# Fitting a nanobody to a DUF2007 domain

This site asks a binder to cover hydrophobic side chains on a helix while also satisfying a neighboring lysine, several amides and the backbone of an adjacent strand. The target is a DUF2007 domain-containing protein from Bacteroidota. All structures and binding effects here are computed estimates, untested at the bench.

Target sequence: MKGWQKVFSTDKAYHAEIVKAVLEDNNMTPVIISKRDSSLNNFGQYEVHVASDDVIRALQIIKNDIDFK

Starting nanobody: QLQLVESGGGLVQPGGSLRLSCEASGFNVSDFNEAWYRQAPGKQRELVAFIQYDGDPFYADSVKGRFTISRDNAKNTVYLQMNSLRPEDTAIYYCAKIDLGNPSYGDDYWGKGTPVTVSS

In silico complex, binder last:
Amino acid sequence: MKGWQKVFSTDKAYHAEIVKAVLEDNNMTPVIISKRDSSLNNFGQYEVHVASDDVIRALQIIKNDIDFK
Amino acid sequence: QLQLVESGGGLVQPGGSLRLSCEASGFNVSDFNEAWYRQAPGKQRELVAFIQYDGDPFYADSVKGRFTISRDNAKNTVYLQMNSLRPEDTAIYYCAKIDLGNPSYGDDYWGKGTPVTVSS
Repeated sequence: MKGWQKVFSTDKAYHAEIVKAVLEDNNMTPVIISKRDSSLNNFGQYEVHVASDDVIRALQIIKNDIDFK
Repeated sequence: QLQLVESGGGLVQPGGSLRLSCEASGFNVSDFNEAWYRQAPGKQRELVAFIQYDGDPFYADSVKGRFTISRDNAKNTVYLQMNSLRPEDTAIYYCAKIDLGNPSYGDDYWGKGTPVTVSS
């Protein structure tokens, strides 16, 4: 059984939420994992993970359909 | 300076095989994620195969069971073994270093591509 794989990483929480929403609109079940473990530093990574069977589809959508610039 | 150089493309009959190579310089392929993309005329660039830095491979449904991505860390090279080729596999194939921290292609590094034509 395949696990969950990271397909996107950001230090901006709302970017992770946008990616999650787009993937949900494409019938995936993405989850956001926060790697922030210290509020004193305000360092962190928000990671979007998908099921392993969805990795290619998710990466394609992220790279082709989403642009924060 | 980072560089990716593809080779191994060409003309092949349906059912044939090709092995694409992507030699990297300026970074170690073992430290990053790499991918093979393809683009046919008039079509959007398609992610074909993806290999994580720790070696787990992932494939588009259209190529599963026919294509294999692999890495030789000693040669700093990524490969795409393509078997049972079909006319719809005709495209320019690009090797890429993929950054998961960027949702667009703007900061990813790309080779110049190697053309593959599958025709009877």

Numbering is sequential along each chain, rather than by an antibody scheme. The binder's framework L47 and CDR2 residues F50 and F58 cover the target helix around V55, I56 and L59, while CDR3 reaches from the target strand at K6–S9 to K63. Each mutant is made from, and compared with, the best design so far, called the template.

## L100N

Binder L100 lies against target K6 and V7 and pairs its backbone with that of S9. The predicted effect of L100N is a large decrease in binding. No reliable pose emerges, perhaps because a polar amide cannot replace leucine's hydrophobic fit.

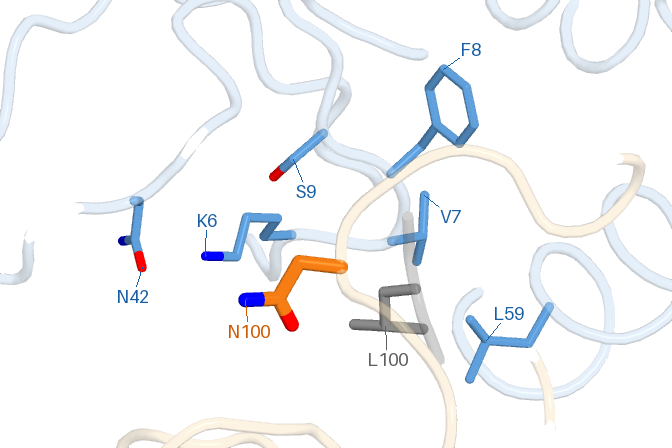
L100N, with the old side chain gray, the new one orange, and target K6–S9, N42 and L59 blue. The close-ups each come from a single predicted structure, whose polar contacts are dashed; the description keeps to bonds found in a majority of the models.

## D99G

Binder D99 hydrogen-bonds to target K63 through its own backbone. Carrying D99G, the binder forms a far weaker modeled interaction than the template. Its placement becomes uncertain. Glycine could make the same bond, so the aspartate may help shape CDR3.

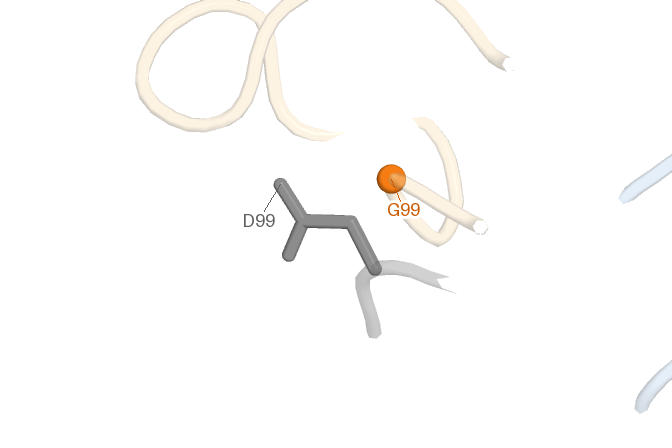
D99G, with no target residue near enough to draw.

## Y105I

In CDR3, Y105 rests on target K63 and N64 and hydrogen-bonds to N64. With Y105I, affinity is expected to increase, and this mutant becomes the template. Isoleucine gives up N64 but stays against K63, adding a hydrogen bond between their backbones. A smaller, beta-branched residue may suit the loop better.

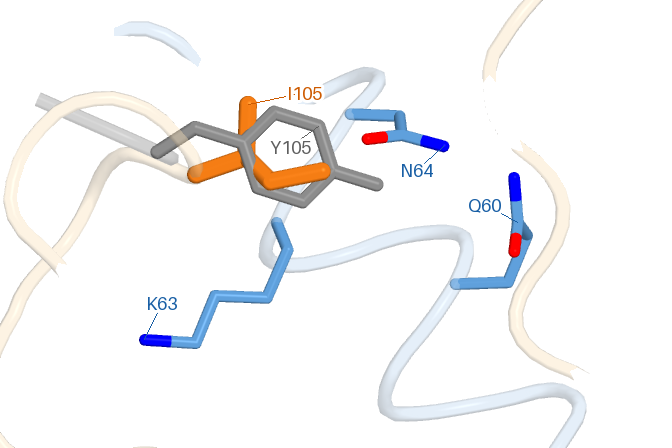
Y105I beside target Q60, K63 and N64.

## N102S

The backbone of binder N102 also hydrogen-bonds to target K63. For the N102S mutant, computed affinity stays about level, so the template keeps asparagine. The bond survives, suggesting it needs no particular side chain. Binder P103 gains contact with target F8 and I66, without evident benefit.

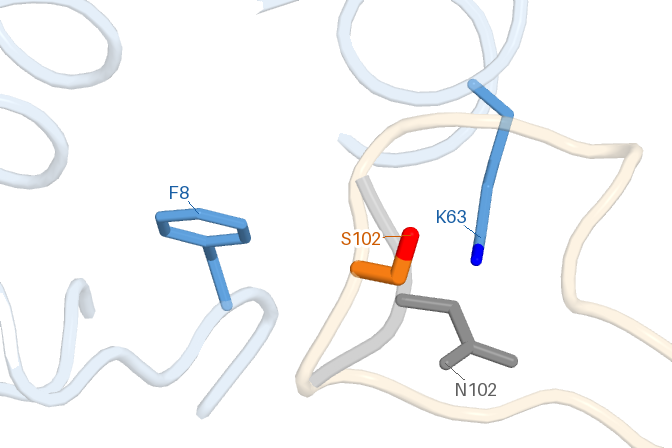
N102S near target F8 and K63.

## P103V

In the template, CDR3's P103 sits against target F68. The prediction for P103V is essentially unchanged binding, and proline stays. Valine makes no consistent target contact, which suggests that touching F68 contributes little.

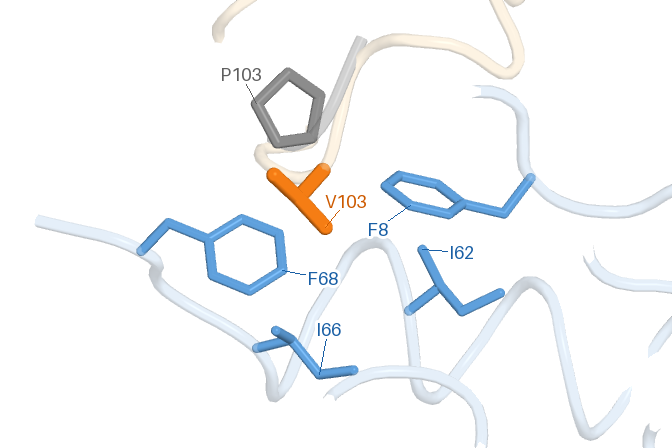
P103V with target F8, I62, I66 and F68.

## F58W

Binder F58 covers target Q5, S52, V55 and I56. Carrying F58W, the nanobody is predicted to bind far more weakly than the template. The complex cannot be modeled with confidence, possibly because the fused rings are too bulky for this spot.

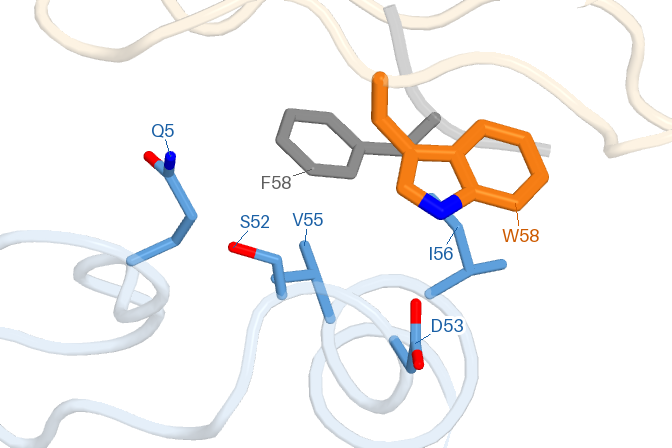
F58W with target Q5, S52, D53, V55 and I56.

## F58H

This change puts a smaller, more polar ring in place of the same phenylalanine. With F58H, predicted affinity stays roughly put, and the template stands. Histidine covers the same residues, although binder Q52 loses its hydrogen bond to target Q5. Ring size seems to matter more here than hydrophobicity.

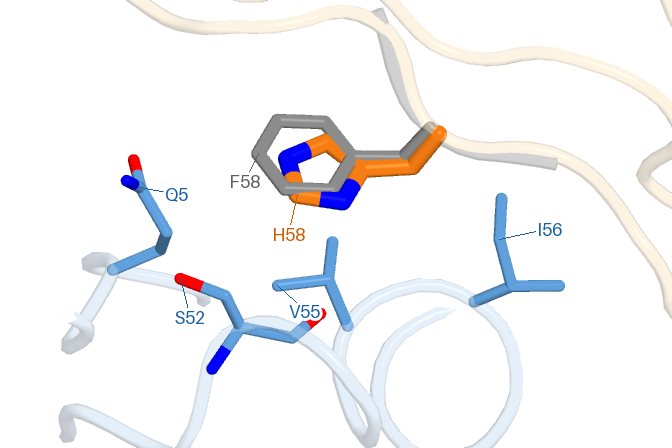
F58H with target Q5, S52, V55 and I56.

## L100F

An aromatic ring replaces the leucine that meets target K6, V7 and S9. For the L100F mutant, computed affinity falls far below the template's. No dependable pose is found. Since asparagine also fares badly, the position probably needs leucine's shape as well as its nonpolar character.

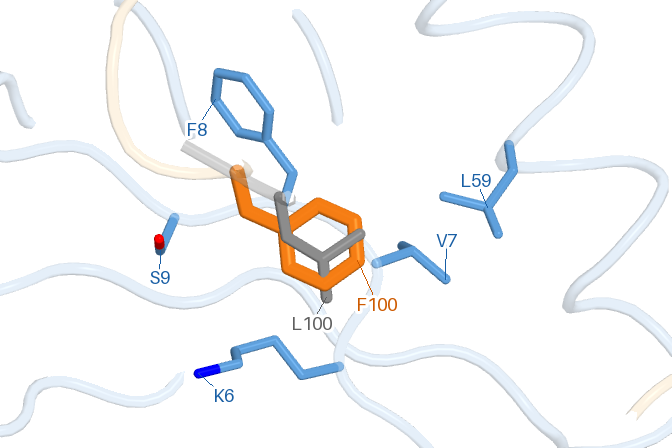
L100F alongside target K6–S9 and L59.

## S104L

The template's S104, in CDR3, only grazes target K63. The predicted result of S104L is a steep drop in binding. The nanobody has no well-defined placement. So slight an original contact cannot explain this, though leucine may crowd the loop.

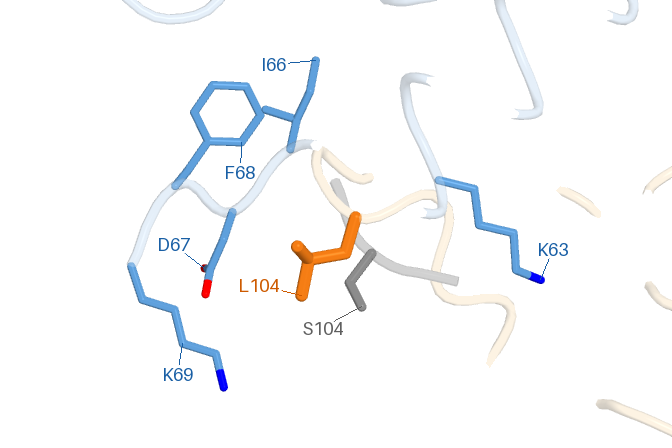
S104L near target K63 and I66–K69.

## D108E

Binder D108, late in CDR3, forms a salt bridge with target K63. Carrying D108E, the binder makes a much weaker modeled interaction than the template. Yet the bridge persists, and binder P103 gains contact with target F8. The contacts leave the loss unexplained; the extra methylene might strain the geometry.

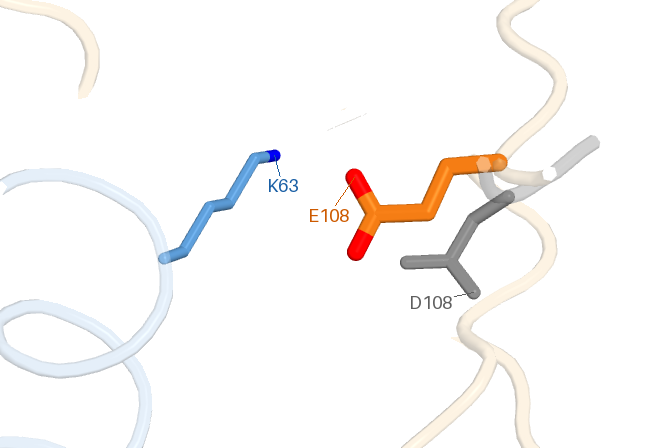
D108E and target K63.

## G101E

CDR3's G101 makes only glancing contact with target S9. With G101E, affinity is expected to hold about steady, so glycine remains. Glutamate settles against S9, implying that there is room for a side chain but little reward for this one.

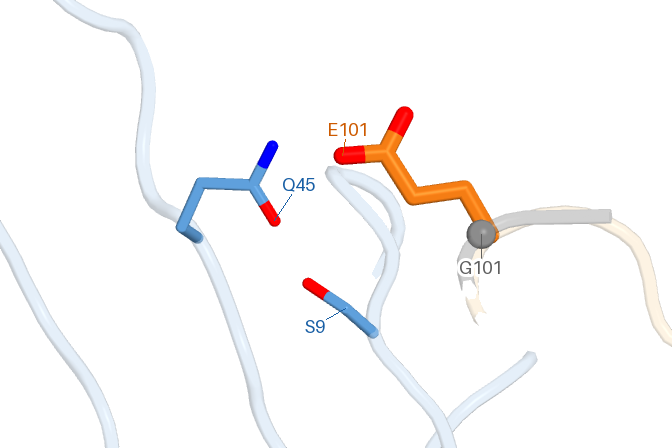
G101E near target S9 and Q45.

## I105T

Binder I105 leans on target K63, with a hydrogen bond between their backbones. For the I105T mutant, predicted affinity stays near the template's, and the change is not kept. Threonine merely brushes K63, while binder P103 gains contact with target F8. The beta-branched shape may count for more than the hydrogen bond.

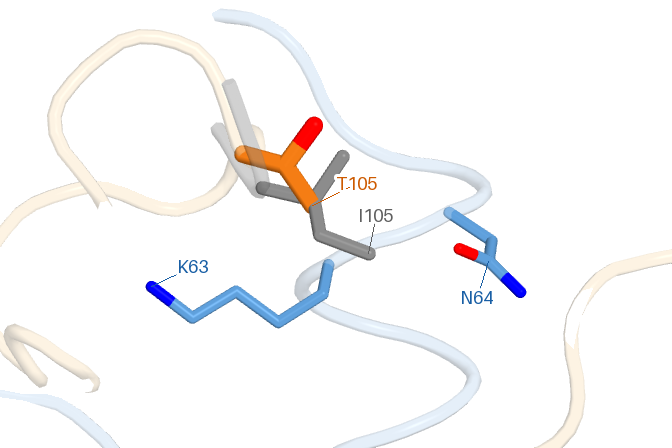
I105T beside target K63 and N64.

## I105V

Valine trims one carbon from the isoleucine lying on target K63. The computed effect of I105V on binding is negligible, and isoleucine stays. Both packing and backbone bond remain, so that carbon appears dispensable.

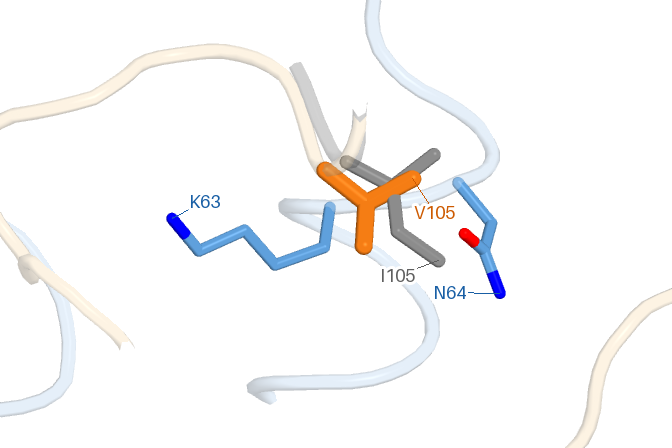
I105V beside target K63 and N64.

## L100N on the Y105I template

Asparagine again replaces the leucine along target K6, V7 and S9, now with I105 present. Carrying L100N, the binder is predicted to hold the target far more weakly than the template does. Again no trustworthy pose appears, consistent with a need for leucine's fit in either background.

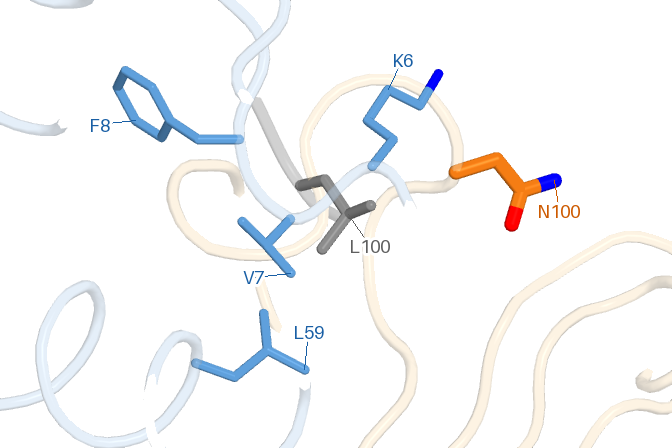
L100N laid onto the earlier design's pose, with target K6, V7, F8 and L59.

## D108Q

This change neutralizes and lengthens the aspartate paired with target K63. With D108Q, affinity is expected to decrease sharply. The binding mode is unresolved. Taken with D108E, this suggests that aspartate's short reach matters, probably along with its charge.

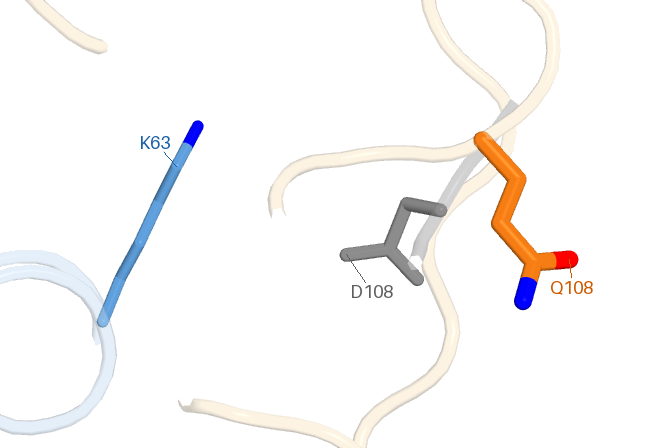
D108Q and target K63.

## D99S

Serine replaces the aspartate whose backbone bonds to target K63. For the D99S mutant, modeled affinity falls steeply relative to the template. Serine has no lasting target contact, and binder I105 loses its packing against K63. As with glycine, the likely cause is a less organized loop.

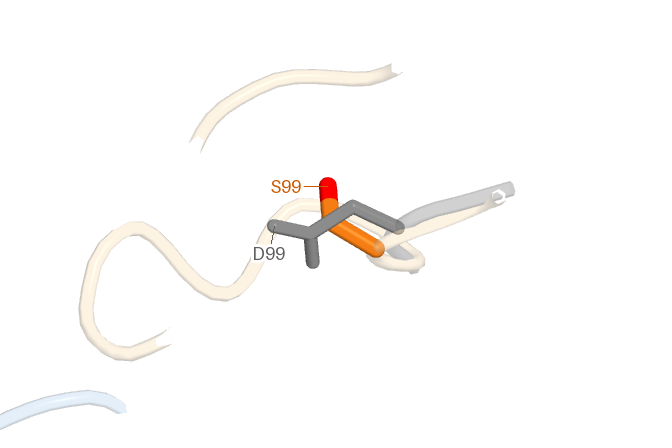
D99S, with no target residue within drawing range.

## I98F

Binder I98, early in CDR3, hardly reaches target K63. The predicted effect of I98F is a decrease in binding. Phenylalanine does pack against target L59 and K63, so accommodating the ring may cost more than those contacts return.

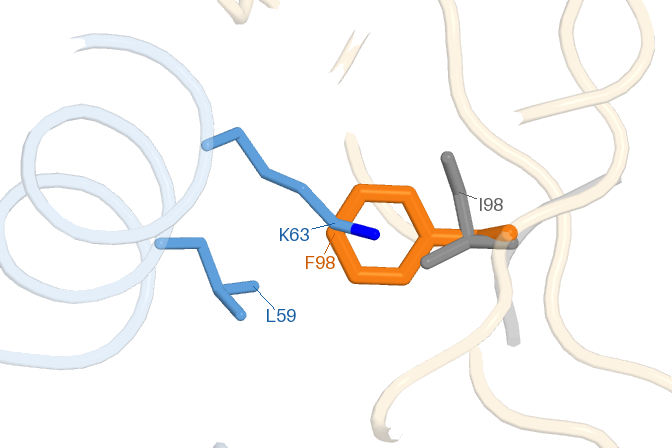
I98F with target L59 and K63.

## Q52Y

In CDR2, Q52 hydrogen-bonds to target Q5. Carrying Q52Y, the binder forms a stronger modeled interaction, and this mutant becomes the template. Tyrosine lies against target Q5 and V55 and hydrogen-bonds to the backbone of K6. Binder D56 now bonds to Q5, while binder F50 loses contact with V55. The gain plausibly comes from combining a ring that covers the surface with a hydroxyl that reaches the strand.

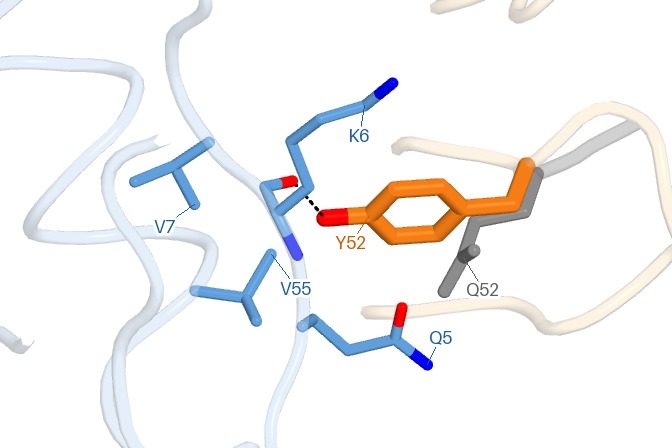
Q52Y with target Q5, K6, V7 and V55.

## Y52R

Arginine replaces the tyrosine spanning target Q5, V55 and the K6 backbone. With Y52R, affinity is expected to decrease, so tyrosine stays. Arginine hydrogen-bonds to Q5, but tyrosine's packing and backbone bond disappear, as does binder D56's bond to Q5. Like glutamine, this flexible polar chain seems a poorer fit than the ring.

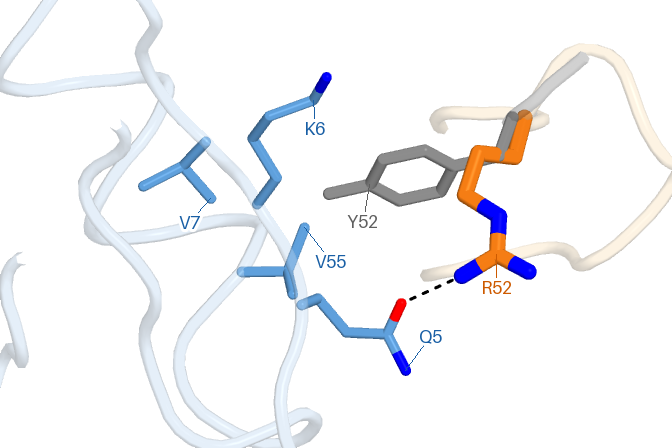
Y52R with target Q5, K6, V7 and V55.

## The design with Q52Y and Y105I

The best design carries Q52Y and Y105I. Its predicted binding is far better than the starting nanobody's, with moderate confidence in the modeled interface.

Final sequence: QLQLVESGGGLVQPGGSLRLSCEASGFNVSDFNEAWYRQAPGKQRELVAFIYYDGDPFYADSVKGRFTISRDNAKNTVYLQMNSLRPEDTAIYYCAKIDLGNPSIGDDYWGKGTPVTVSS

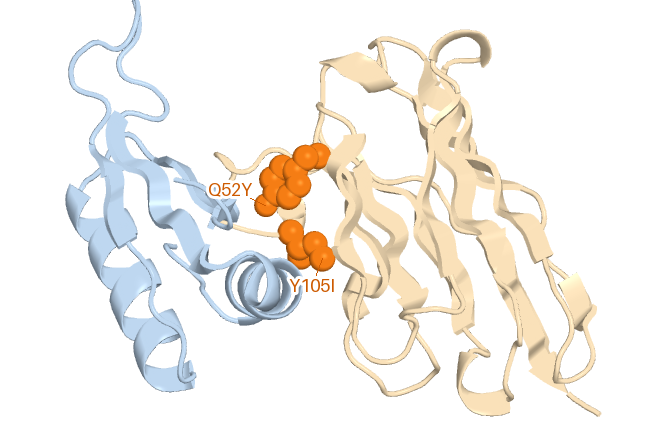
The final complex, with the target pale blue, the binder pale orange, and the Q52Y and Y105I side chains as orange spheres.

Along the target's helix and strand, the predictions favor closely fitted side chains: tyrosine at binder position 52, a single ring such as phenylalanine or histidine at 58, and leucine at 100. Binder L47 and F50 cover target L59, and framework Q44 and R45 add hydrogen bonds along the helix, though no mutant probes these positions.

Around target K63, the predictions favor a CDR3 that offers backbone hydrogen bonds and a salt bridge from the short D108. They also favor aspartate at 99, serine over leucine at 104, and a beta-branched residue at 105. Binder positions 101 to 103 each tolerate the change tried.

They argue against extra bulk at binder positions 58, 98, 100 and 104, an amide at 100, arginine at 52, and replacing D99 or D108, even with glutamate in the latter case. On this target, an added contact does not by itself mean better predicted binding.